Target, a DUF3224 domain-containing protein from Actinomycetes: MNPTSPTGNPTSPTGQTGPTRASGTFTVAAFEPTSLEPDPAVETALPVTVATMEKRYEGEVNGRSATLFTSAYDTGAGTGTYVAMESFEGTLAGRAGTFNFVHAASTTAGSGRLGEYFTVVPGSGTGELAGITGGGGLAVDEDGTHRVWFDYALGD

Starting design, a 68-residue minibinder: MKKEKEKKKKEKEKEKLINLLGMALFELGPDPKFLKGAKNPEEYIEKLKEKFPGSPFASKFIDKIESI

Structure prediction before any mutation:
Amino acid sequence: MNPTSPTGNPTSPTGQTGPTRASGTFTVAAFEPTSLEPDPAVETALPVTVATMEKRYEGEVNGRSATLFTSAYDTGAGTGTYVAMESFEGTLAGRAGTFNFVHAASTTAGSGRLGEYFTVVPGSGTGELAGITGGGGLAVDEDGTHRVWFDYALGD
Amino acid sequence: MKKEKEKKKKEKEKEKLINLLGMALFELGPDPKFLKGAKNPEEYIEKLKEKFPGSPFASKFIDKIESI
Repeated sequence: MNPTSPTGNPTSPTGQTGPTRASGTFTVAAFEPTSLEPDPAVETALPVTVATMEKRYEGEVNGRSATLFTSAYDTGAGTGTYVAMESFEGTLAGRAGTFNFVHAASTTAGSGRLGEYFTVVPGSGTGELAGITGGGGLAVDEDGTHRVWFDYALGD
Repeated sequence: MKKEKEKKKKEKEKEKLINLLGMALFELGPDPKFLKGAKNPEEYIEKLKEKFPGSPFASKFIDKIESI
């Protein structure tokens, strides 16, 4: 006889059955254009440009990231695309380590975020974040606060 | 001739930086629709100043563009 234990239910296991979310806010600490251009060049209607960016994070996402920000954009039309590859160092929900993540989005005539892509780069994790995979997103609150979240799993 | 060439070079550099900032603002929000229709660098800078009068990020980048 192995009765189920109707009393004394254990504390629910955490994080074992689905992706874990870590959320935070960030500010941009630096944003610097570079002279980097495609080589060999191909002339199009929208030149490709590259900048570096540094972000500082607070919350369940805590630390900093360094970004290579690639852009092709027409300010007058409000149309273009960015791709950002970032290196993060800090903690996710108290787990310390590093990893890369990539995100991109397009807009046409200022129409919001189209074709959005946001992924943790597989194989990039170190420390307590070794084996990290998953996705996430970005948003800006009405008051201008920048938000980020990662929906991630650790490879165990 | 020389003066005209220098003017065109500076204008191209400003345009490149304005477009880069415009895309960065799109990535970071707020909605960049307020930048639509700017016809020249001066009009673009005016729209940015009006929208973000106290933003350290925007102010630093605007200073960079205006220094050209």

The site lay across the target's strands and neighbouring loops. The binder's first helix rested on target F31, F69, Y73 and Y82, its second and third helices reached the loops around T75 and G110, and its fourth covered the stretch from V28 to P33. All structures and outcomes here were computed by a prediction model, not measured, and real binding may differ.

## Mutant 1: positions 21 and 23

The first mutant changed L to Q at position 21 and M to R at position 23, both in the first helix. Binder L21 only grazed target F31, whereas M23 lay against F69, S71, Y73 and G80 through Y82. The pair was predicted to destabilize the complex, and no reliable binding pose emerged. A charge in that largely aromatic pocket is a plausible cause, though the glutamine may have contributed.

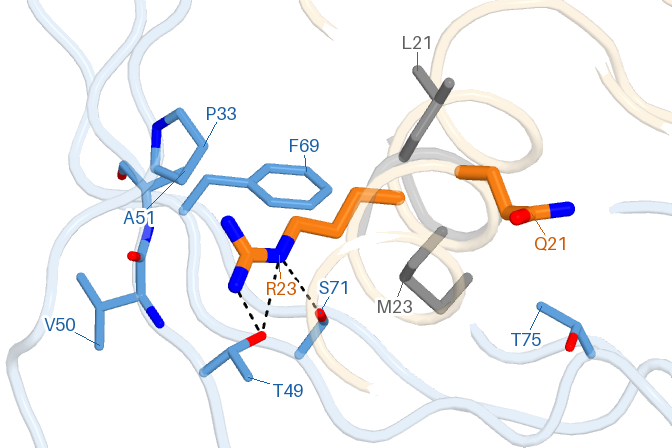
M to R at position 23 and L to Q at position 21, with old side chains in gray, new ones in orange and target residues, including P33, F69 and S71, in blue. In every panel, a dashed line is a polar contact in that particular model; a bond that most other predictions lack is treated as absent in the text.

## Mutant 2: positions 28 and 57

L to D at position 28 came with F to I at position 57. Binder L28 touched target F26 and V28 and made a backbone hydrogen bond to H146, while F57 covered V28 and F31. The prediction was a less stable complex, again with no dependable pose. Either a carboxylate among nonpolar groups or the loss of a ring could have been responsible.

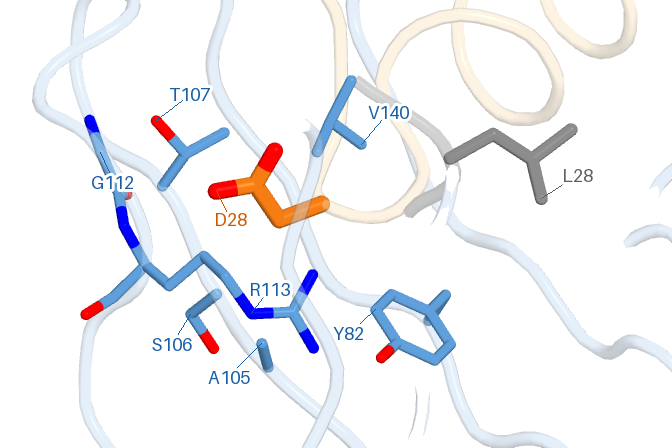
L to D at position 28, overlaid on the earlier pose, with target Y82, R113 and V140.

## Mutant 3: position 20

L to F at position 20 replaced a leucine nestled among target F31, P33, A51 and F69. This was predicted to destabilize the complex, and the binder could not be placed with confidence. The rigid ring was probably too large for the space.

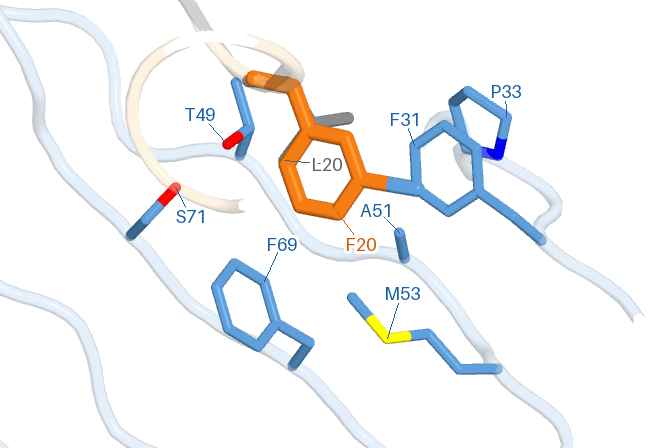
L to F at position 20, with target F31, P33, A51 and F69.

## Mutant 4: positions 33 and 44

This mutant combined K to D at position 33 with Y to K at position 44. The old lysine touched target G110, and the tyrosine rested on T75. Together they were predicted to stabilize the complex, and the mutant became the working design. Binder D33 still met G110, K44 only brushed T75 and G76, and binder D31 and P32 gained contacts with G110 and Y73. The neighbouring binder loop may have settled more closely, but neither substitution can be credited separately.

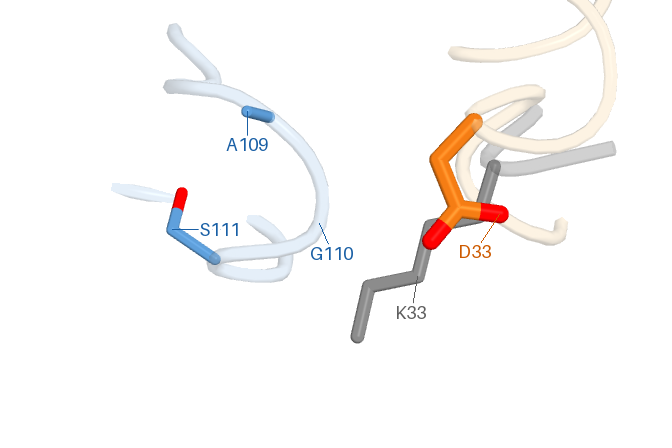
K to D at position 33, with target A109, G110 and S111.

## Mutant 5: position 57

F to W at position 57 enlarged the fourth-helix ring lying over target V28 and F31. A more stable complex was predicted, and the tryptophan was carried forward. It kept both partners, while binder L20 reached target T49 and binder K60 formed a salt bridge with E32. The broader indole probably covered this nonpolar patch more fully.

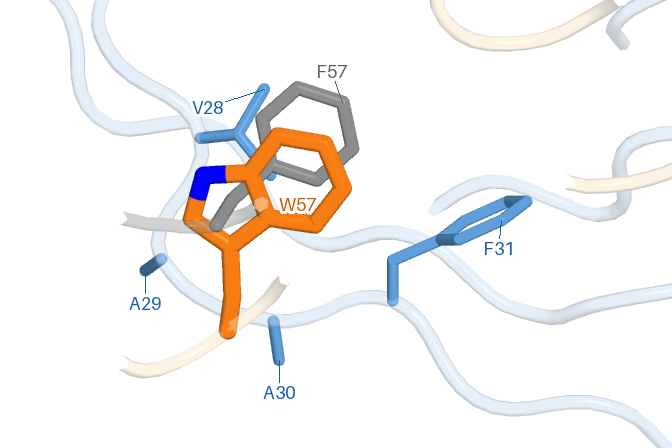
F to W at position 57, with target V28 through F31.

## Mutant 6: position 28

L to T at position 28 shortened the side chain facing target F26 and V28. Predicted stability was essentially unchanged, so the leucine stayed. Threonine preserved both contacts and the backbone hydrogen bond to H146, and it also touched M53. A smaller, uncharged residue apparently sufficed here.

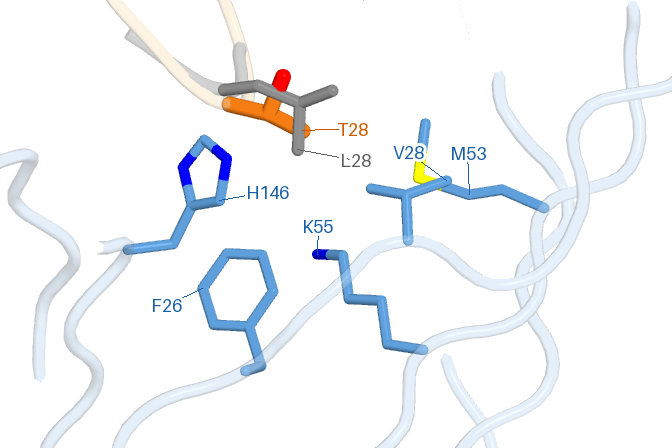
L to T at position 28, with target F26, V28, M53 and H146.

## Mutant 7: position 61

F to L at position 61 removed a ring that sat against target F31 and P33. The substitution was predicted to destabilize the complex. Leucine reached the same partners, but binder L21 lost F31, and binder K64 lost both E32 and P33. The ring may have held the surrounding side chains in place against the target.

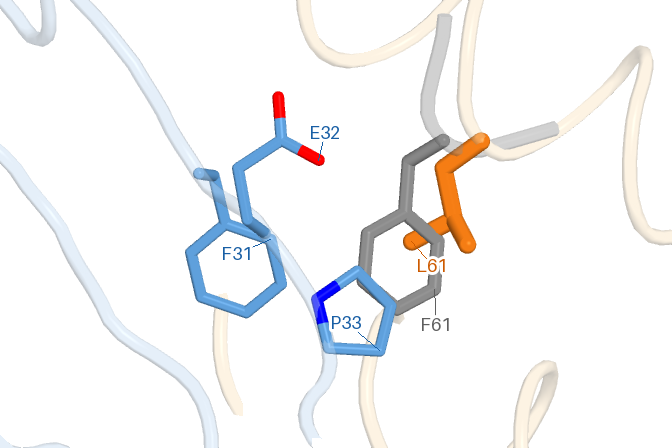
F to L at position 61, with target F31, E32 and P33.

## Mutant 8: position 57

W to Y at position 57 put a different aromatic over target V28 and F31. The modelled complex was less stable, and tryptophan was retained. Tyrosine touched the same residues, so the contacts alone did not explain the loss. As with phenylalanine, a single ring probably buried less surface than the indole.

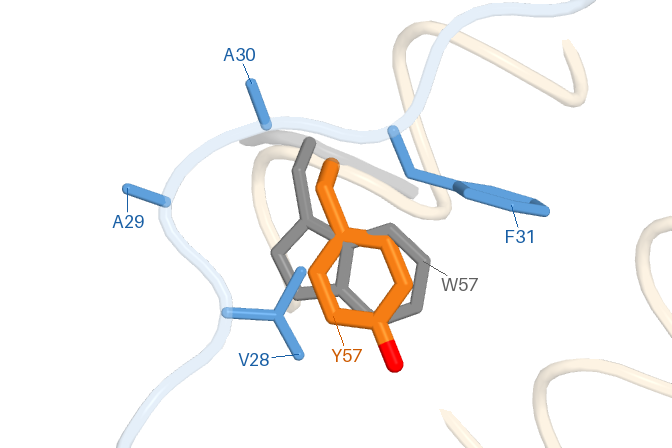
W to Y at position 57, with target V28 through F31.

## Mutant 9: positions 23 and 26

M to L at position 23 was paired with F to K at position 26. The methionine occupied the pocket by target F69, Y73 and Y82. Binder F26 lay against Y82, A105 through T107, G112 and R113, with a backbone hydrogen bond to R113. These substitutions were predicted to destabilize the complex severely, leaving no credible pose. Lysine would have brought a positive charge close to R113, although its effect was not separated from the leucine's.

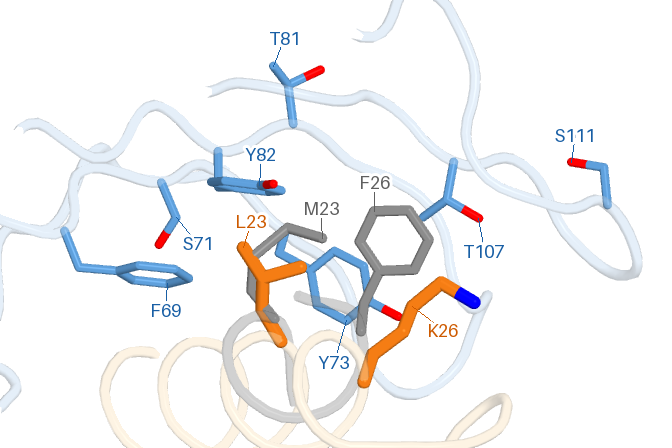
M to L at position 23 and F to K at position 26, with target F69, Y73, Y82 and T107.

## Mutant 10: position 27

E to S at position 27 replaced a glutamate that formed a salt bridge with target K55, touched F69, Y82 and H103, and sat near the like charge of E86. Serine was predicted to stabilize the complex and entered the working design. It kept only F69 and Y82, while binder K44 gained a hydrogen bond to T75. Removing a partly buried charge near E86 probably outweighed losing the salt bridge.

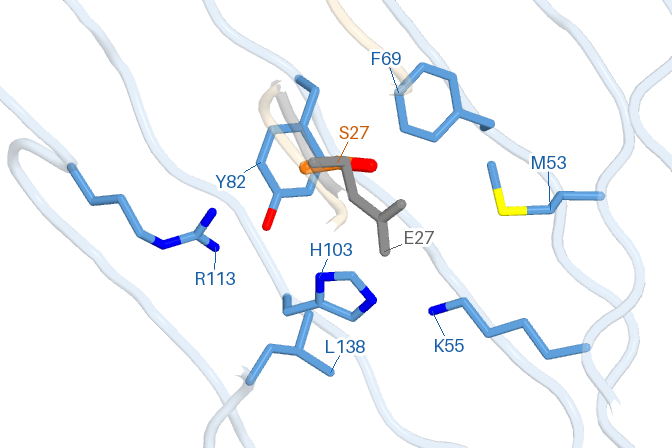
E to S at position 27, with target K55, F69, Y82 and H103.

## Mutant 11: position 64

K to V at position 64 altered a fourth-helix residue that paired with the charge of target E32 and leaned on P33. Predicted stability fell. Valine made no lasting contact with the target, and was probably too short to reach it.

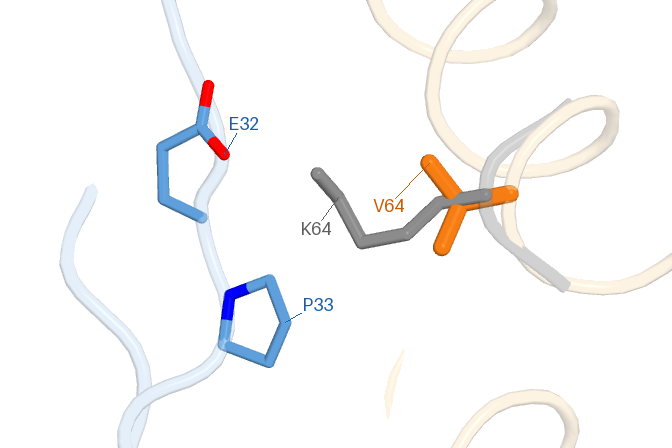
K to V at position 64, with target E32 and P33.

## Mutant 12: positions 26 and 64

F to I at position 26 accompanied K to E at position 64. The ring had filled the space between target Y82, T107 and R113, and the lysine had engaged E32 and P33. The combination was predicted to destabilize the complex. Isoleucine gave up all the ring's contacts and touched only Y73, while the new glutamate faced the like charge of E32. Both lost packing and repulsion could have contributed.

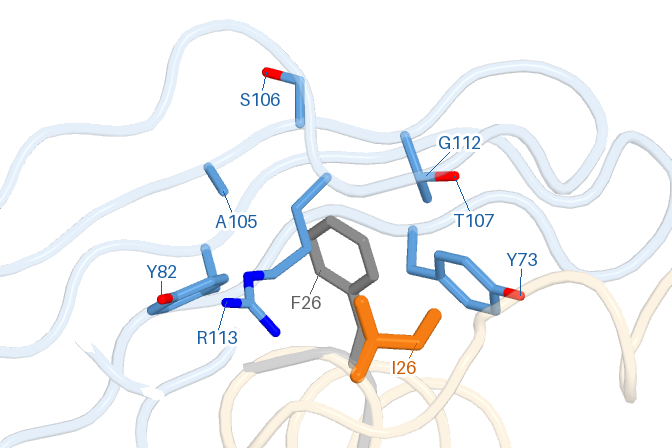
F to I at position 26, with target Y73, Y82, T107 and R113.

## Mutant 13: positions 20 and 35

L to F at position 20 returned, now with L to A at position 35. Binder L20 sat among target F31, P33, A51 and F69, and L35 touched T75. A loss of stability was predicted, although this time a pose formed. The ring met T49 in place of F69, alanine still touched T75, and binder N19 lost its packing against Y73 and T75. This fitted the earlier suggestion of crowding at position 20, without clearing the alanine.

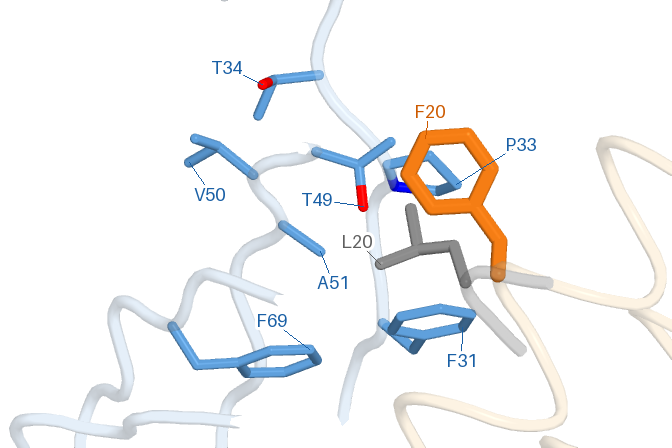
L to F at position 20, with target F31, P33, T49, A51 and F69.

## Mutant 14: position 61

F to M at position 61 exchanged the ring over target F31 and P33 for a flexible chain. The model predicted that this would destabilize the complex. Methionine kept both partners but, as with leucine, binder L21 lost F31. The two results suggested that this position needed a ring's shape as well as its nonpolar character.

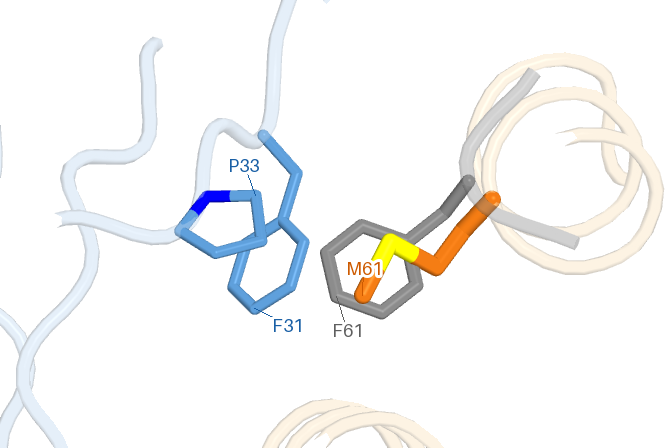
F to M at position 61, with target F31 and P33.

## Mutant 15: position 29

G to Y at position 29 added a side chain to a binder loop residue that only skimmed target R113 and V140. The predicted effect on stability was neutral, and glycine stayed. Tyrosine packed against V140 and H146 and hydrogen-bonded to the latter. However, binder F26 lost its backbone bond to R113, and binder P30 and P32 lost V140 and Y73, so gains and losses may have cancelled.

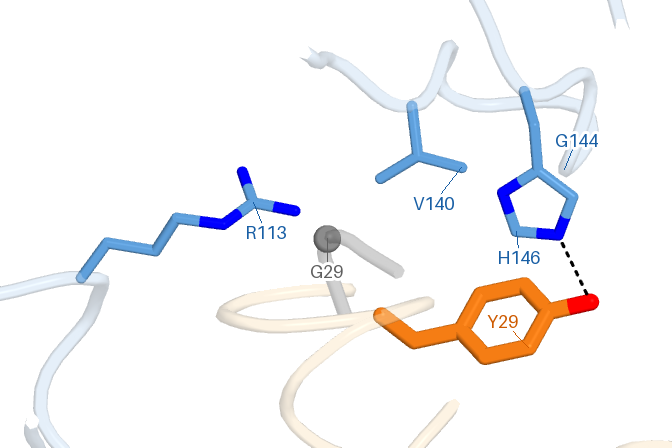
G to Y at position 29, with target R113, V140 and H146.

## Mutant 16: position 24

A to V at position 24 enlarged a small first-helix residue facing target F31 and F69. It was predicted to destabilize the complex greatly. Valine added a contact with M53, but binder L21 lost F31 and binder P32 lost Y73. The branched side chain probably wedged the helix away from a close fit, and valine also suits helices less well than alanine.

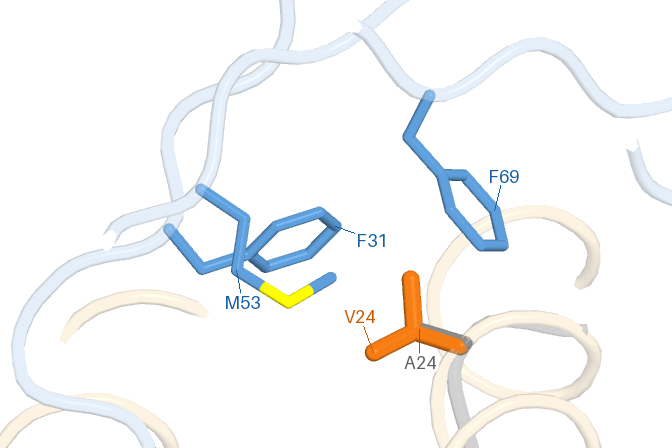
A to V at position 24, with target F31, M53 and F69.

## Mutant 17: positions 23 and 30

M to L at position 23 reappeared with P to I at position 30. The methionine reached into the pocket by target F69 and Y82, and the loop proline touched V140. The complex was predicted to be less stable. Leucine kept most of the pocket but lost F69, and isoleucine met H146 instead of V140. Shorter reach or a looser loop could each explain the result. Since a pose survived here, the lysine seemed the likelier cause of the severe loss in mutant 9.

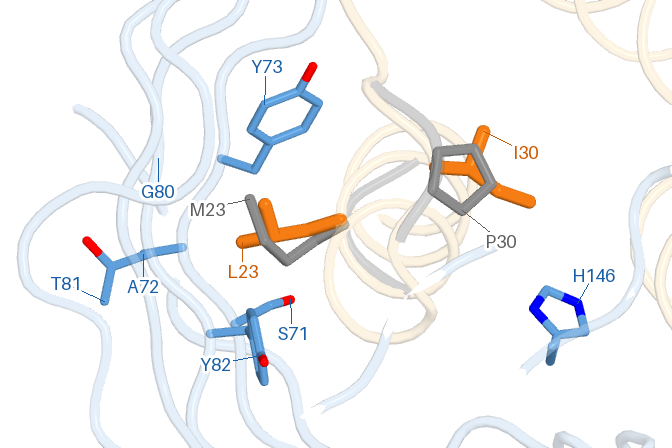
M to L at position 23 and P to I at position 30, with target S71, Y73, Y82 and H146.

## Mutant 18: position 64

K to F at position 64 replaced the lysine that engaged target E32 and P33. Stability was predicted to stay about level, and lysine was kept. Phenylalanine gave up the salt bridge but, unlike valine, still reached P33. The charge pair therefore seemed dispensable when a large side chain covered that proline.

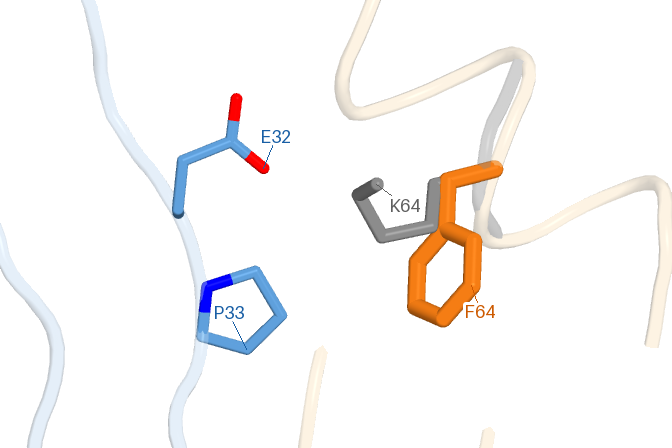
K to F at position 64, with target E32 and P33.

## Mutant 19: positions 26 and 36

F to L at position 26 was made with K to R at position 36. The ring lay against target Y82, A105 through T107, G112 and R113, and the lysine touched A109. The pair was predicted to stabilize the complex and was adopted. Unlike isoleucine, leucine held on to Y82, T107, G112 and R113, including the backbone hydrogen bond. Arginine spanned G76, A77 and A109, and binder P32 gained a backbone hydrogen bond to Y73, although binder N19 let go of T75. A closer fit to both target loops may explain the gain, but the substitutions were not tested apart.

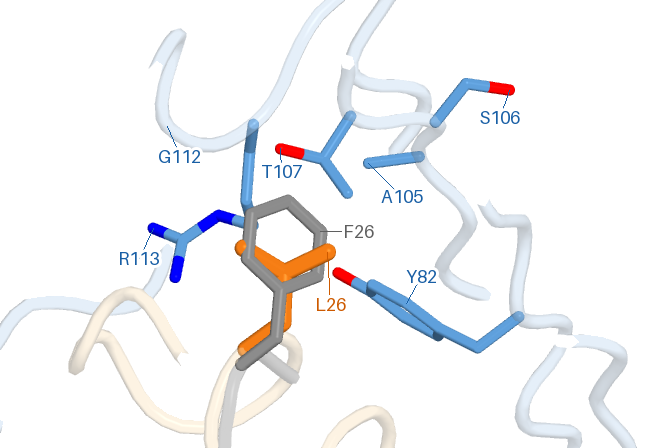
F to L at position 26, with target Y82, T107, G112 and R113.

## What the target wants

Mutant 19 was the best design overall, with a confidently modelled interface and a complex predicted to be far more stable than the starting one. It differed from the start by L26, S27, D33, R36, K44 and W57.

Final design: MKKEKEKKKKEKEKEKLINLLGMALLSLGPDPDFLRGAKNPEEKIEKLKEKFPGSPWASKFIDKIESI

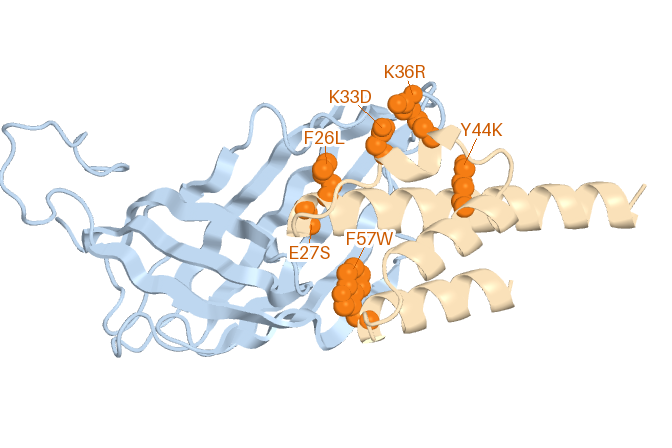
The whole final complex, with the target in pale blue, the binder in pale orange and side chains that differ from the start as orange spheres.

The predictions favored a closely fitted, mostly nonpolar first helix over target F31, F69, Y73 and Y82. That meant leucine at binder position 20, alanine at 24 and a small neutral serine at 27. Methionine at 23 was never bettered, although it was only changed in pairs. Position 26 accommodated leucine or phenylalanine, and position 28 leucine or threonine.

On the fourth helix, the predictions favored aromatics over target V28, F31 and P33, with tryptophan at 57 and phenylalanine at 61. Position 64 did best with a side chain long enough to reach P33. Near the target's loops, binder D33, R36 and K44 belonged to favorable pairs, with their individual contributions unknown.

The modelled results argued against extra bulk at 20 or 24, a smaller ring at 57, an aliphatic chain at 61 and valine at 64. Charges at 23, 26 or 28, isoleucine at 26 and glutamate at 64 also looked risky, though each was seen only alongside another substitution. Throughout, fit appeared to matter more than an added contact or a salt bridge.